# Side-chain swaps in a minibinder against Haliotis glutaredoxin

The target was glutaredoxin from Haliotis.

Target sequence: MNFFRKGLRNAVANTHCFVRFSGSYRTASAIKMSEVKQLVNSKIAGKKVMVFSKSSCPYCAKAKAVFKKYVGDILSEDEYEVMEIETNSKCGEIQDYLGSITGGRTVPRVFINGKFLGGGDETAAADRSGQLKSFLQA

Starting binder sequence: SRRELEEILEEFRIYVRRYFRAIERGASDEELLFYVQKANYYMEKFARALERSKLKNDPKLKSEFEFVINMLLLANEKALSR

This is the structural model for those sequences.
């Protein structure tokens, strides 16, 4: 095990130590988190803009068109991801989980900087108000 | 203040996001170590600031913080399993 791998193990142990000693925060180990929760949460956490979508959905097309204006400008391609959930065998479970954390099972579900923005209408409204540009530049 | 707390929490989100992206790219353990150390730093900074504040029981801030902690725990598992 090299020097940096040992350092990494120690830093991970420090995260776990914080969680155990704090006791005040509801946390779940990744072992207890379902495959669907892990998938959805890692997408939300790992992208500046994350859109959960169905490819034939007009509201999803509306949201994607809004973000397309910013890709290559204030939003790089690797900061933006769309997941077309209808192709996933667990589509229903994904919608159930998104419903539990956002209040609705419908698509699109749009997240910016790890926070839920809304659906297609909310995305368009945020764009019209200039608020969306502010979120993307944060 | 709430603004100060939100700024620290945003830094925490940023480094957890960078950590996930580095794992996906197959980045070196040196780069991963840097990101997890920064994520831990802002996690602890937020917790101290929250505890000192009048917002220590605010359910929204607490829920948002817990979400990012859980993502950091997930990223840590992925980083060590490669």
């Amino acid at each position: 095990m090299n020097f940096f791998r040992k350092g990494l193990r120690n830093a991970v142990a420090n995260t776990h130590c914080f969680v155990r000693f704090s006791g005040s925060y509801r946390t779940a180990s990744a072992i207890k988190m379902s495959e669907v929760k892990q998938l959805v949460n890692s997408k939300i956490a790992g992208k500046k803009v994350m859109v959960f979508s169905k490819s034939s959905c007009p509201y999803c097309a509306k949201a994607k068109a809004v973000f397309k204006k910013y890709v290559g400008d204030i939003l790089s391609e690797d900061e933006y991801e769309v997941m077309e959930i209808e192709t996933n065998s667990k589509c229903g479970e994904i919608q159930d989980y998104l419903g539990s954390i956002t209040g609705g099972r419908t698509v699109p579900r749009v997240f910016i900087n790890g926070k839920f923005l809304g659906g297609g209408d909310e995305t368009a409204a945020a764009d019209r108000s200039g608020q969306l540009k502010s979120f993307l530049q944060a | 203040s709430r603004r100060e707390l939100e700024e620290i929490l945003e830094e925490f989100r940023i480094y957890v996001r960078r950590y996930f992206r580095a794992i996906e790219r197959g980045a070196s353990d040196e780069e991963l170590l840097f990101y997890v150390q920064k994520a831990n730093y802002y996690m602890e900074k937020f917790a101290r600031a929250l505890e000192r504040s009048k917002l220590k029981n605010d359910p929204k801030l607490k829920s948002e913080f817990e979400f990012v902690i859980n993502m950091l725990l997930l990223a840590n598992e992925k980083a060590l399993s490669r």

All the complexes described here were modeled, and the binding outcomes are predictions drawn from them, not measurements.

## 1. R17F+E30P+K62S

Binder R17 lay along target A45 through K48, near the like charge of K48. Binder E30 touched target F4, and binder K62 hydrogen-bonded to the backbone of target S24 while resting on Y25. Predicted affinity decreased. F17 shifted toward target I44, N113 and G114, P30 stayed on F4, and S62 had no lasting partner. Binder R21 also lost its salt bridge to target D78. The missing polar contacts may explain the decline, as may proline in a helix.

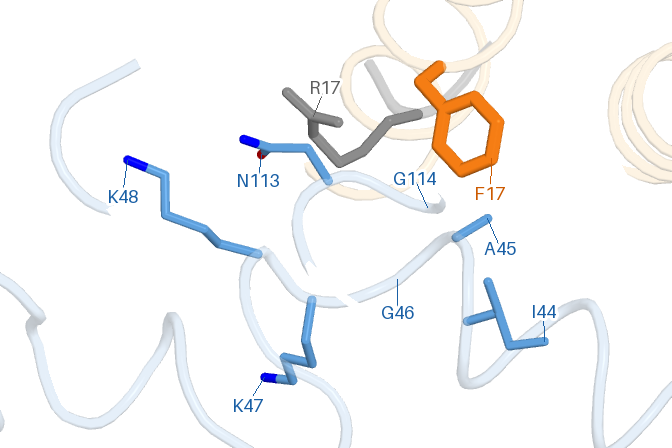
R17F near target I44 through K48, N113 and G114, with the old side chain gray, the new one orange and target residues blue. Only one of the repeated predictions is pictured each time, with dashes for its possible hydrogen bonds; the text goes by what most predictions agree on, which may be fewer bonds.

## 2. M43Q+A47L+L50F

On the binder's second helix, M43 covered target T15 and F18, A47 met F18, and L50 grazed Y25. These swaps were expected to hurt badly, and the mutant could not be placed reliably on the target. Polar glutamine or bulky leucine might have spoiled the fit around target F18, but the swaps could not be judged separately.

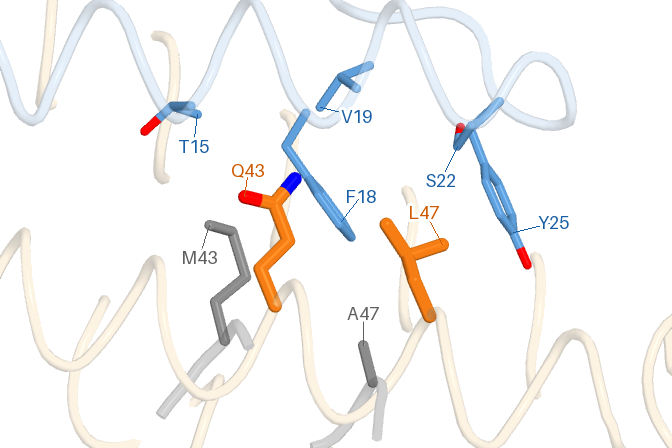
M43Q and A47L with target T15, F18, V19, S22 and Y25.

## 3. L33D+E77Q+L80F

Binder L33 sat over target G7, E77 touched target A30, and L80 nestled among target L8, R9 and V12. Predicted affinity fell steeply, with no dependable binding arrangement. A carboxylate against a nonpolar helix face could be costly, as could a rigid ring where leucine had fitted.

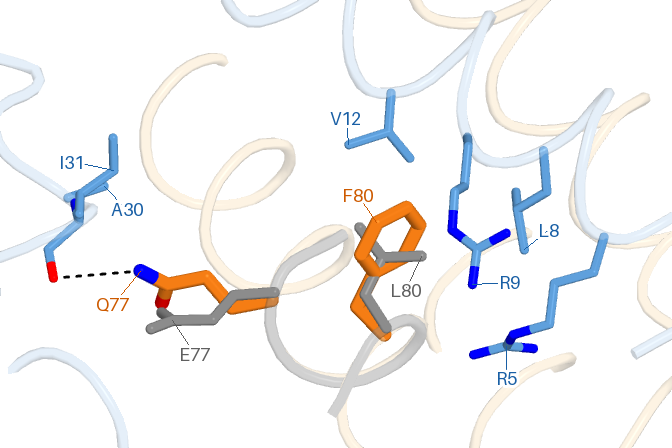
L80F and E77Q with target R5, L8, R9, V12, A30 and I31.

## 4. K62L

This swap removed the binder lysine that touched target Y25 and hydrogen-bonded to the S24 backbone. It was expected to hurt. Leucine still reached Y25, but its side chain could not donate a hydrogen bond, and binder E66 lost its hold on target Y25 and R26. Together with K62S, this suggested that the target loop preferred a long side chain with a polar tip.

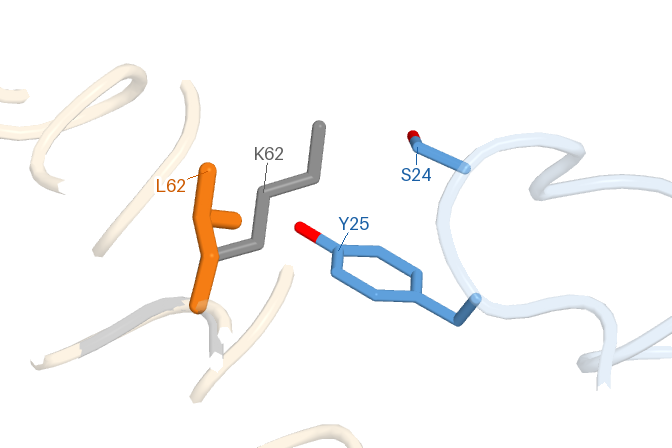
K62L beside target S24 and Y25.

## 5. R21L+L33Q+E66F

Binder R21 formed a salt bridge and a backbone hydrogen bond with target D78, and L33 covered target G7. Binder E66 lay against target Y25 and R26, bonding to the latter's backbone. The result was a large decrease in predicted affinity, and the binder's position became uncertain. Making two polar anchors hydrophobic and a hydrophobic contact polar probably mismatched the surfaces, though no one swap could be blamed.

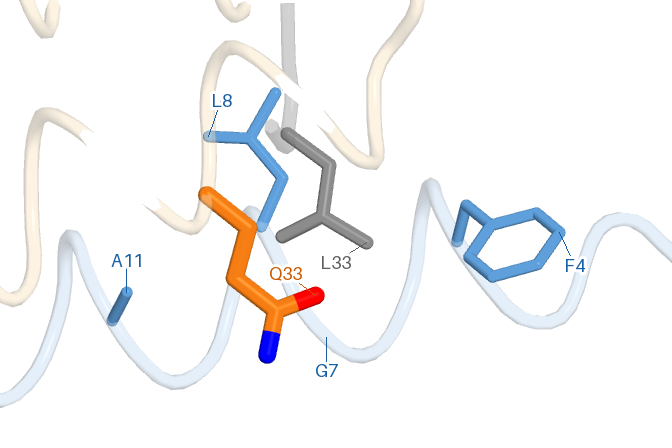
L33Q with target F4, G7, L8 and A11.

## 6. R17L+N70Y+E77K

Binder R17 ran along target A45 through K48, N70 touched target T27 and bonded to the A28 backbone, and E77 met target A30. This combination was expected to hurt substantially. L17 moved to target N113 and G114, Y70 reached target M33 and N41, and K77 found no stable contact. Binder F20 slipped off target S42 and G46, and binder R21 traded its salt bridge for a hydrogen bond to target N113. As with R17F, the first helix seemed to have shifted unfavorably.

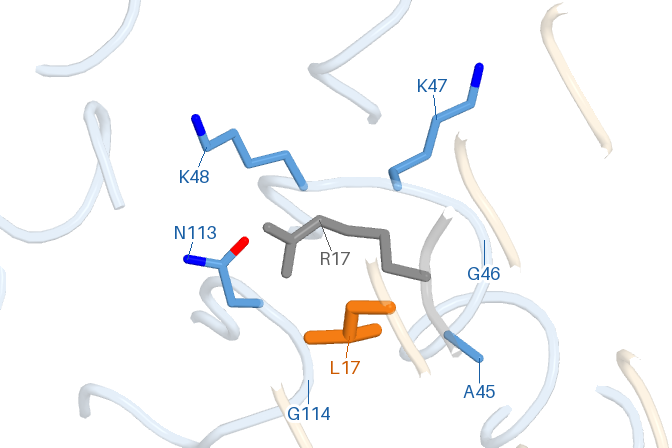
R17L with target A45 through K48, N113 and G114.

## 7. M71Y

Binder M71, on the third helix, rested against target N41 and A45. With tyrosine there, predicted affinity decreased sharply. Y71 retained only A45, while binder R17 left target G46 and binder R21 lost its salt bridge to target D78. The ring was probably too bulky for a space that flexible methionine could fill, disturbing the neighboring helix.

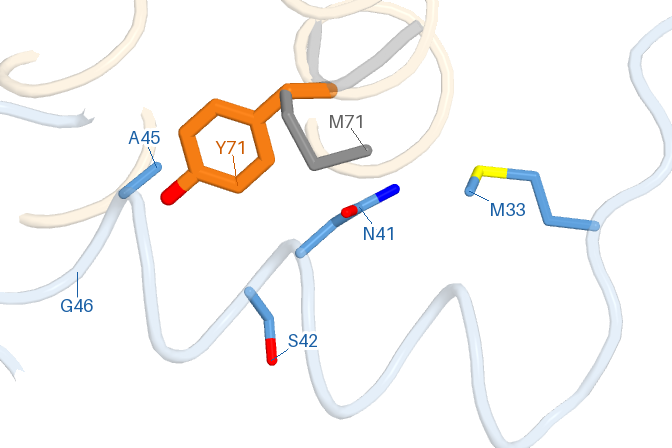
M71Y with target M33, N41, S42, A45 and G46.

## 8. E30D+L73G+N76F

Binder E30 touched target F4 and L73 touched target V19, while N76 leaned on target V12 and hydrogen-bonded to T15. The swaps were expected to hurt greatly, and no convincing complex emerged. Glycine removes packing and tends to destabilize a helix, and phenylalanine cannot replace asparagine's hydrogen bond. Either could have contributed.

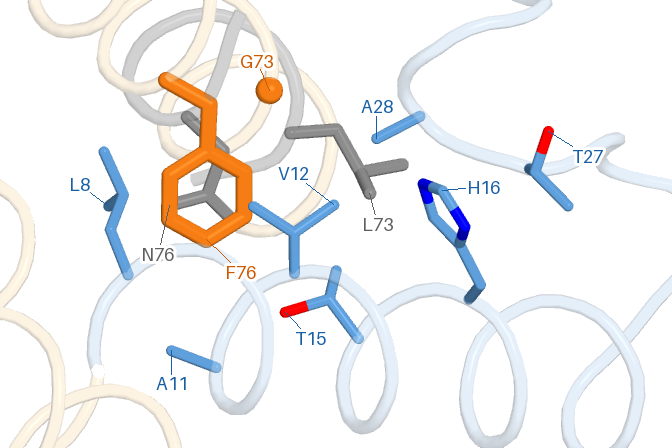
N76F and L73G with target L8, A11, V12, T15, H16, T27 and A28.

## 9. E10K+N76H

Binder E10 only brushed target N113, whereas N76 was seated against target V12 and T15. Predicted affinity dropped a long way, again without a trustworthy placement. Histidine can hydrogen-bond, but its ring may not have suited the geometry at T15. That would agree with the N76F mutant, although the charge reversal at binder position 10 remained another possible cause.

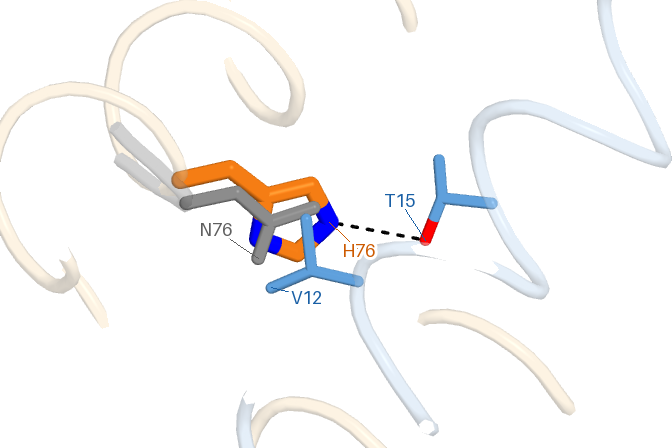
N76H beside target V12 and T15.

## 10. L50F+E77Q

Binder L50 scarcely reached target Y25, and E77 lay against target A30. Predicted affinity increased, and this mutant became the parent sequence. F50 now packed against Y25, which also gained a hydrogen bond from binder E51, while Q77 only grazed target I31. Aromatic packing was the more visible explanation, but neither swap was tested alone. Their success here suggested that the accompanying swaps had caused the losses in mutants 2 and 3.

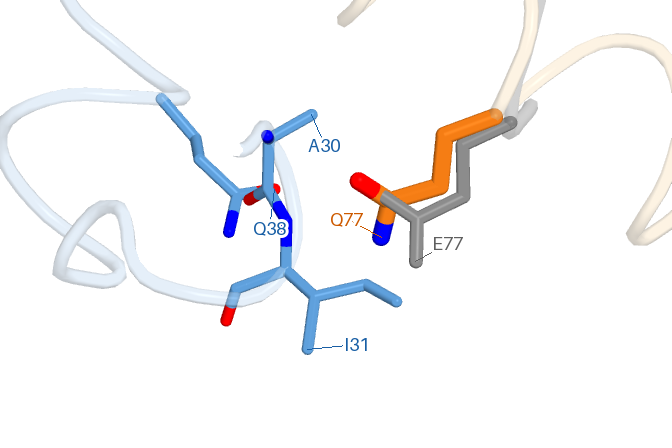
E77Q with target A30, I31 and Q38.

## 11. K78I

Binder K78 made glancing contact with target Q38 and S42. Replacing it was expected to hurt, so the parent sequence was kept. I78 had no persistent target contact. So small a change in contacts explained little, though lysine may suit this polar edge, and the helix, better than a beta-branched hydrophobe.

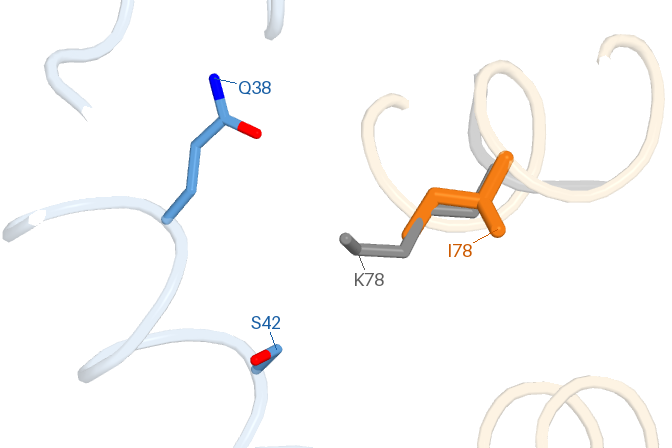
K78I near target Q38 and S42.

## 12. E30R

This swap reversed the charge of the binder residue lying against target F4. Predicted affinity was essentially unchanged, and the swap was not retained. R30 touched F4 as glutamate had, suggesting that the contact depended little on charge.

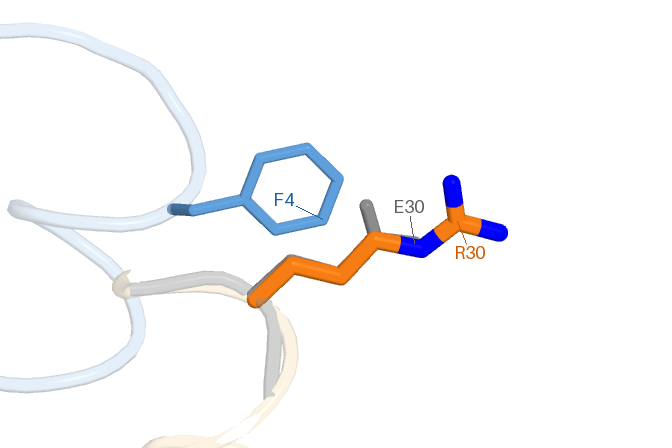
E30R beside target F4.

## 13. R13K+D29S+A79L

Binder R13 lay against target K115 despite their like charges. D29 touched target F4 and formed a salt bridge with R5, to which binder A79 also hydrogen-bonded through its backbone. A large decrease in predicted affinity followed, with no well-defined complex. Serine could not keep the salt bridge and leucine may have crowded the same region, though R13K might also have mattered.

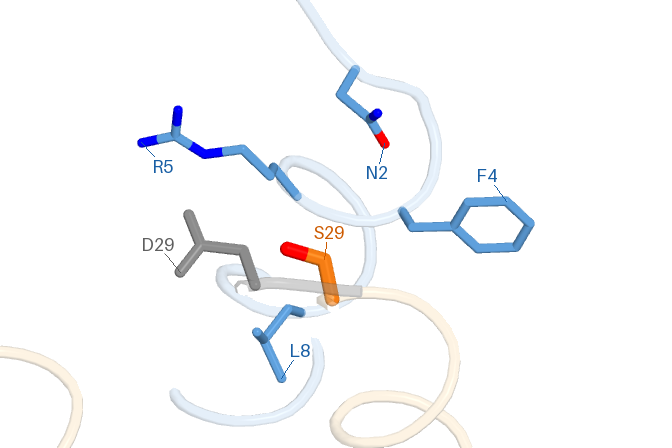
D29S with target N2, F4, R5 and L8.

## 14. E30D+L33A+F65Y

Binder E30 touched target F4, L33 covered target G7, and F65 lay against target F18 and Y25. These swaps were expected to make little difference, and the parent sequence stood. D30 lost F4, A33 met target L8, and Y65 kept only Y25. Binder D29 also moved from target F4 to L8. Position 33 apparently tolerated a smaller nonpolar residue, whereas both mutants with polar residues there had fared poorly.

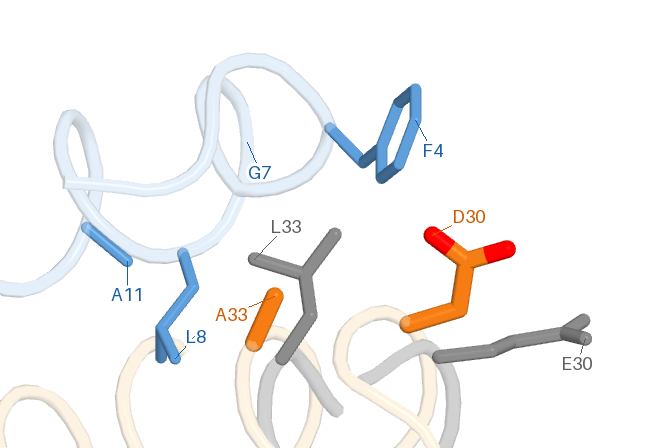
L33A and E30D with target F4, G7, L8 and A11.

## 15. F67L

Binder F67, on the third helix, packed against target N41 and I44. Predicted affinity increased greatly, giving a new parent sequence. L67 contacted target I101 instead, and the first helix adjusted as well. Binder R17 gained a hydrogen bond to the target K47 backbone and a contact with N113, while binder R13 reached target G114 and eased away from the charge of K115. The smaller, still hydrophobic leucine probably let the binder settle more comfortably.

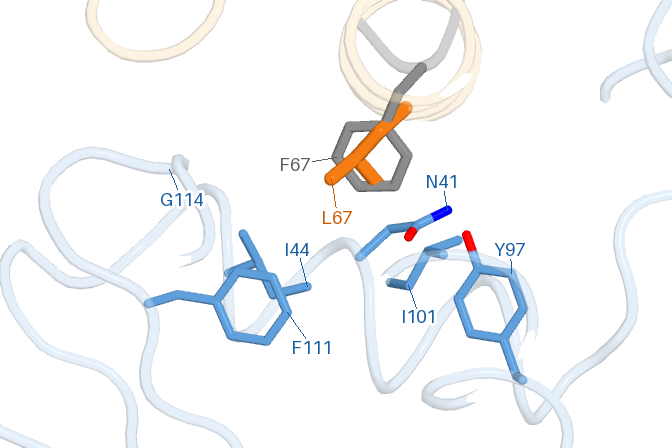
F67L with target N41, I44, Y97, I101, F111 and G114.

## 16. R13Q+F65Y

Binder R13 now lay along target G114 and K115, and F65 packed on target Y25. The pair was expected to hurt severely. Q13 only skimmed target K115, and Y65 only skimmed target F18. Binder F50 and E51 both lost target Y25, and binder K62 lost its bond to target S24. Since F65Y had been tolerated in mutant 14, suspicion fell on R13Q, although tyrosine might have fitted differently once L67 was present.

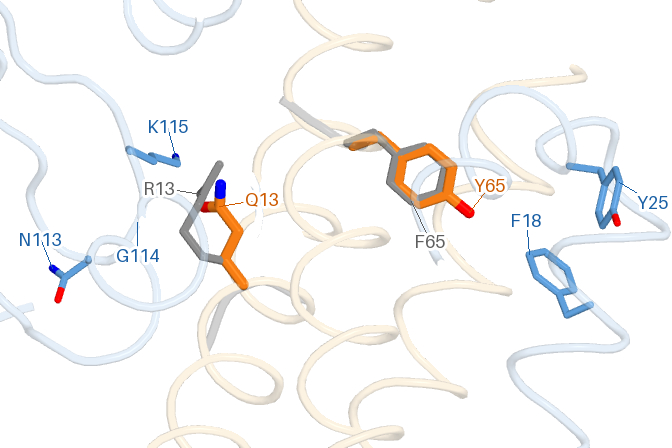
R13Q and F65Y with target F18, Y25 and N113 through K115.

## 17. E30R+L32V+M71I

Binder E30 touched target F4, L32 touched target L8, and M71 now sat against target I44 and A45. This set was expected to help, and all three swaps entered the parent sequence. R30 and V32 kept their partners, while I71 packed on target N41 and A45. Binder L33 gained target F4, and A79 took over from L80 against target L8. E30R alone had been neutral in an earlier background, so the compact, branched residues at 32 and 71 were the likelier contributors.

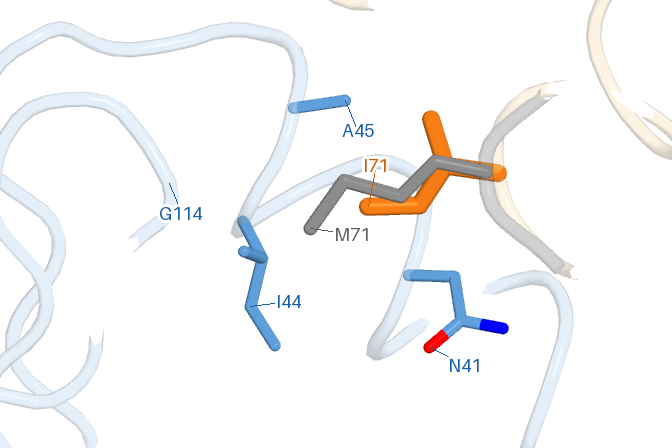
M71I with target N41, I44, A45 and G114.

## 18. L74F

Binder L74 fitted among target M33, Q38 and S42. Predicted affinity decreased steeply. F74 kept Q38 and S42 but lost M33, and a new contact between binder L73 and target V19 did not compensate. As with M71Y, an aromatic ring seemed too large or rigid for this face of the third helix.

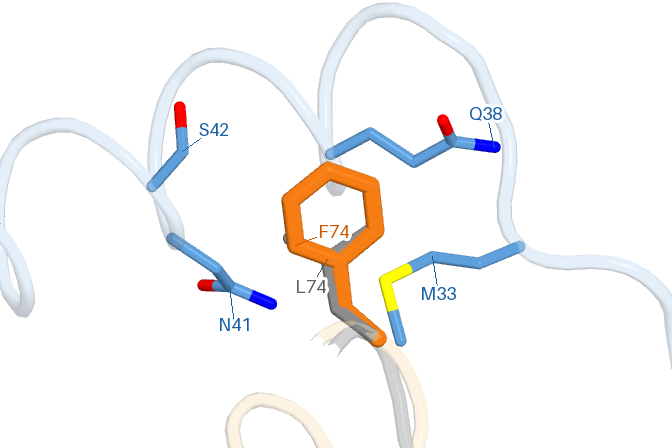
L74F with target M33, Q38, N41 and S42.

## 19. R13Y+N70T

Binder R13 rested on target G114 and K115, and N70 by this stage touched target M33. The swaps were expected to hurt considerably and were not kept. Y13 hydrogen-bonded to the G114 backbone but left K115, while T70 stayed on M33. Binder L67 lost target I101, and binder E44 lost target F18. The new hydrogen bond apparently could not offset the disturbed packing, which either swap might have caused.

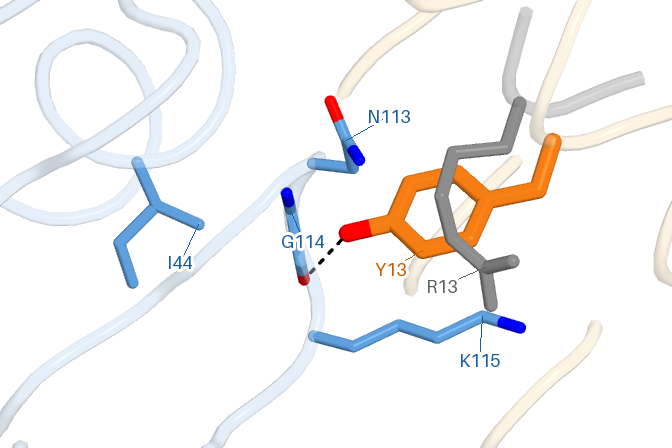
R13Y with target I44, N113, G114 and K115.

## What the predictions favored

The best design was mutant 17, carrying E30R+L32V+L50F+F67L+M71I+E77Q. Its interface was modeled with confidence, and its predicted affinity was far above that of the starting binder.

Final binder sequence: SRRELEEILEEFRIYVRRYFRAIERGASDREVLFYVQKANYYMEKFARAFERSKLKNDPKLKSEFELVINILLLANQKALSR

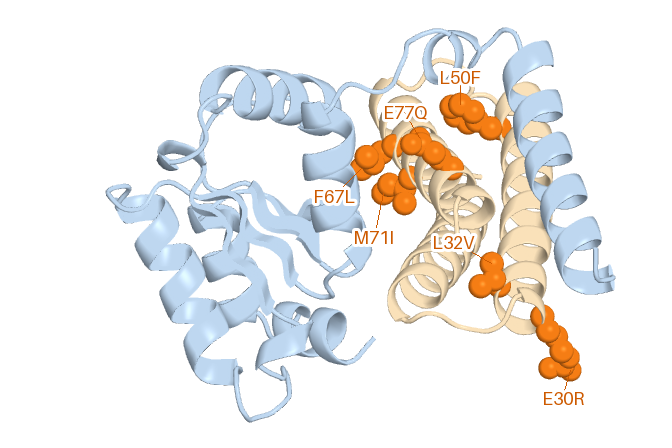
The final complex, with the target pale blue, the binder pale orange and side chains that differ from the start as orange spheres.

The predictions favored moderate-sized aliphatic residues on the binder's third helix: L67 against target I101, I71 against target N41 and A45, and L74 among target M33, Q38 and S42. Single swaps gave the clearest evidence here, with aromatic rings disfavored at all three positions.

Along the target's N-terminal helix, the favored surface was largely nonpolar, with binder V32, L33, V36, M43, A47, L72 and L80 covering the stretch from target F4 to F18. Polar anchors punctuated it: binder N40 and N76 bonded to target T15, and binder D29 paired with target R5. Binder position 30 accepted either charge.

At the edges, the models favored binder K62 at the target S24 backbone, F65 on target Y25, F20 over target S42, A45 and G46, and a lysine at 78. Binder R13 and R17 were best left as arginines despite the nearby target lysines, though they were only ever replaced alongside other swaps. With the same caveat, the predictions argued against polar residues at binder position 33, rings at 76, and loss of the salt bridge to target R5.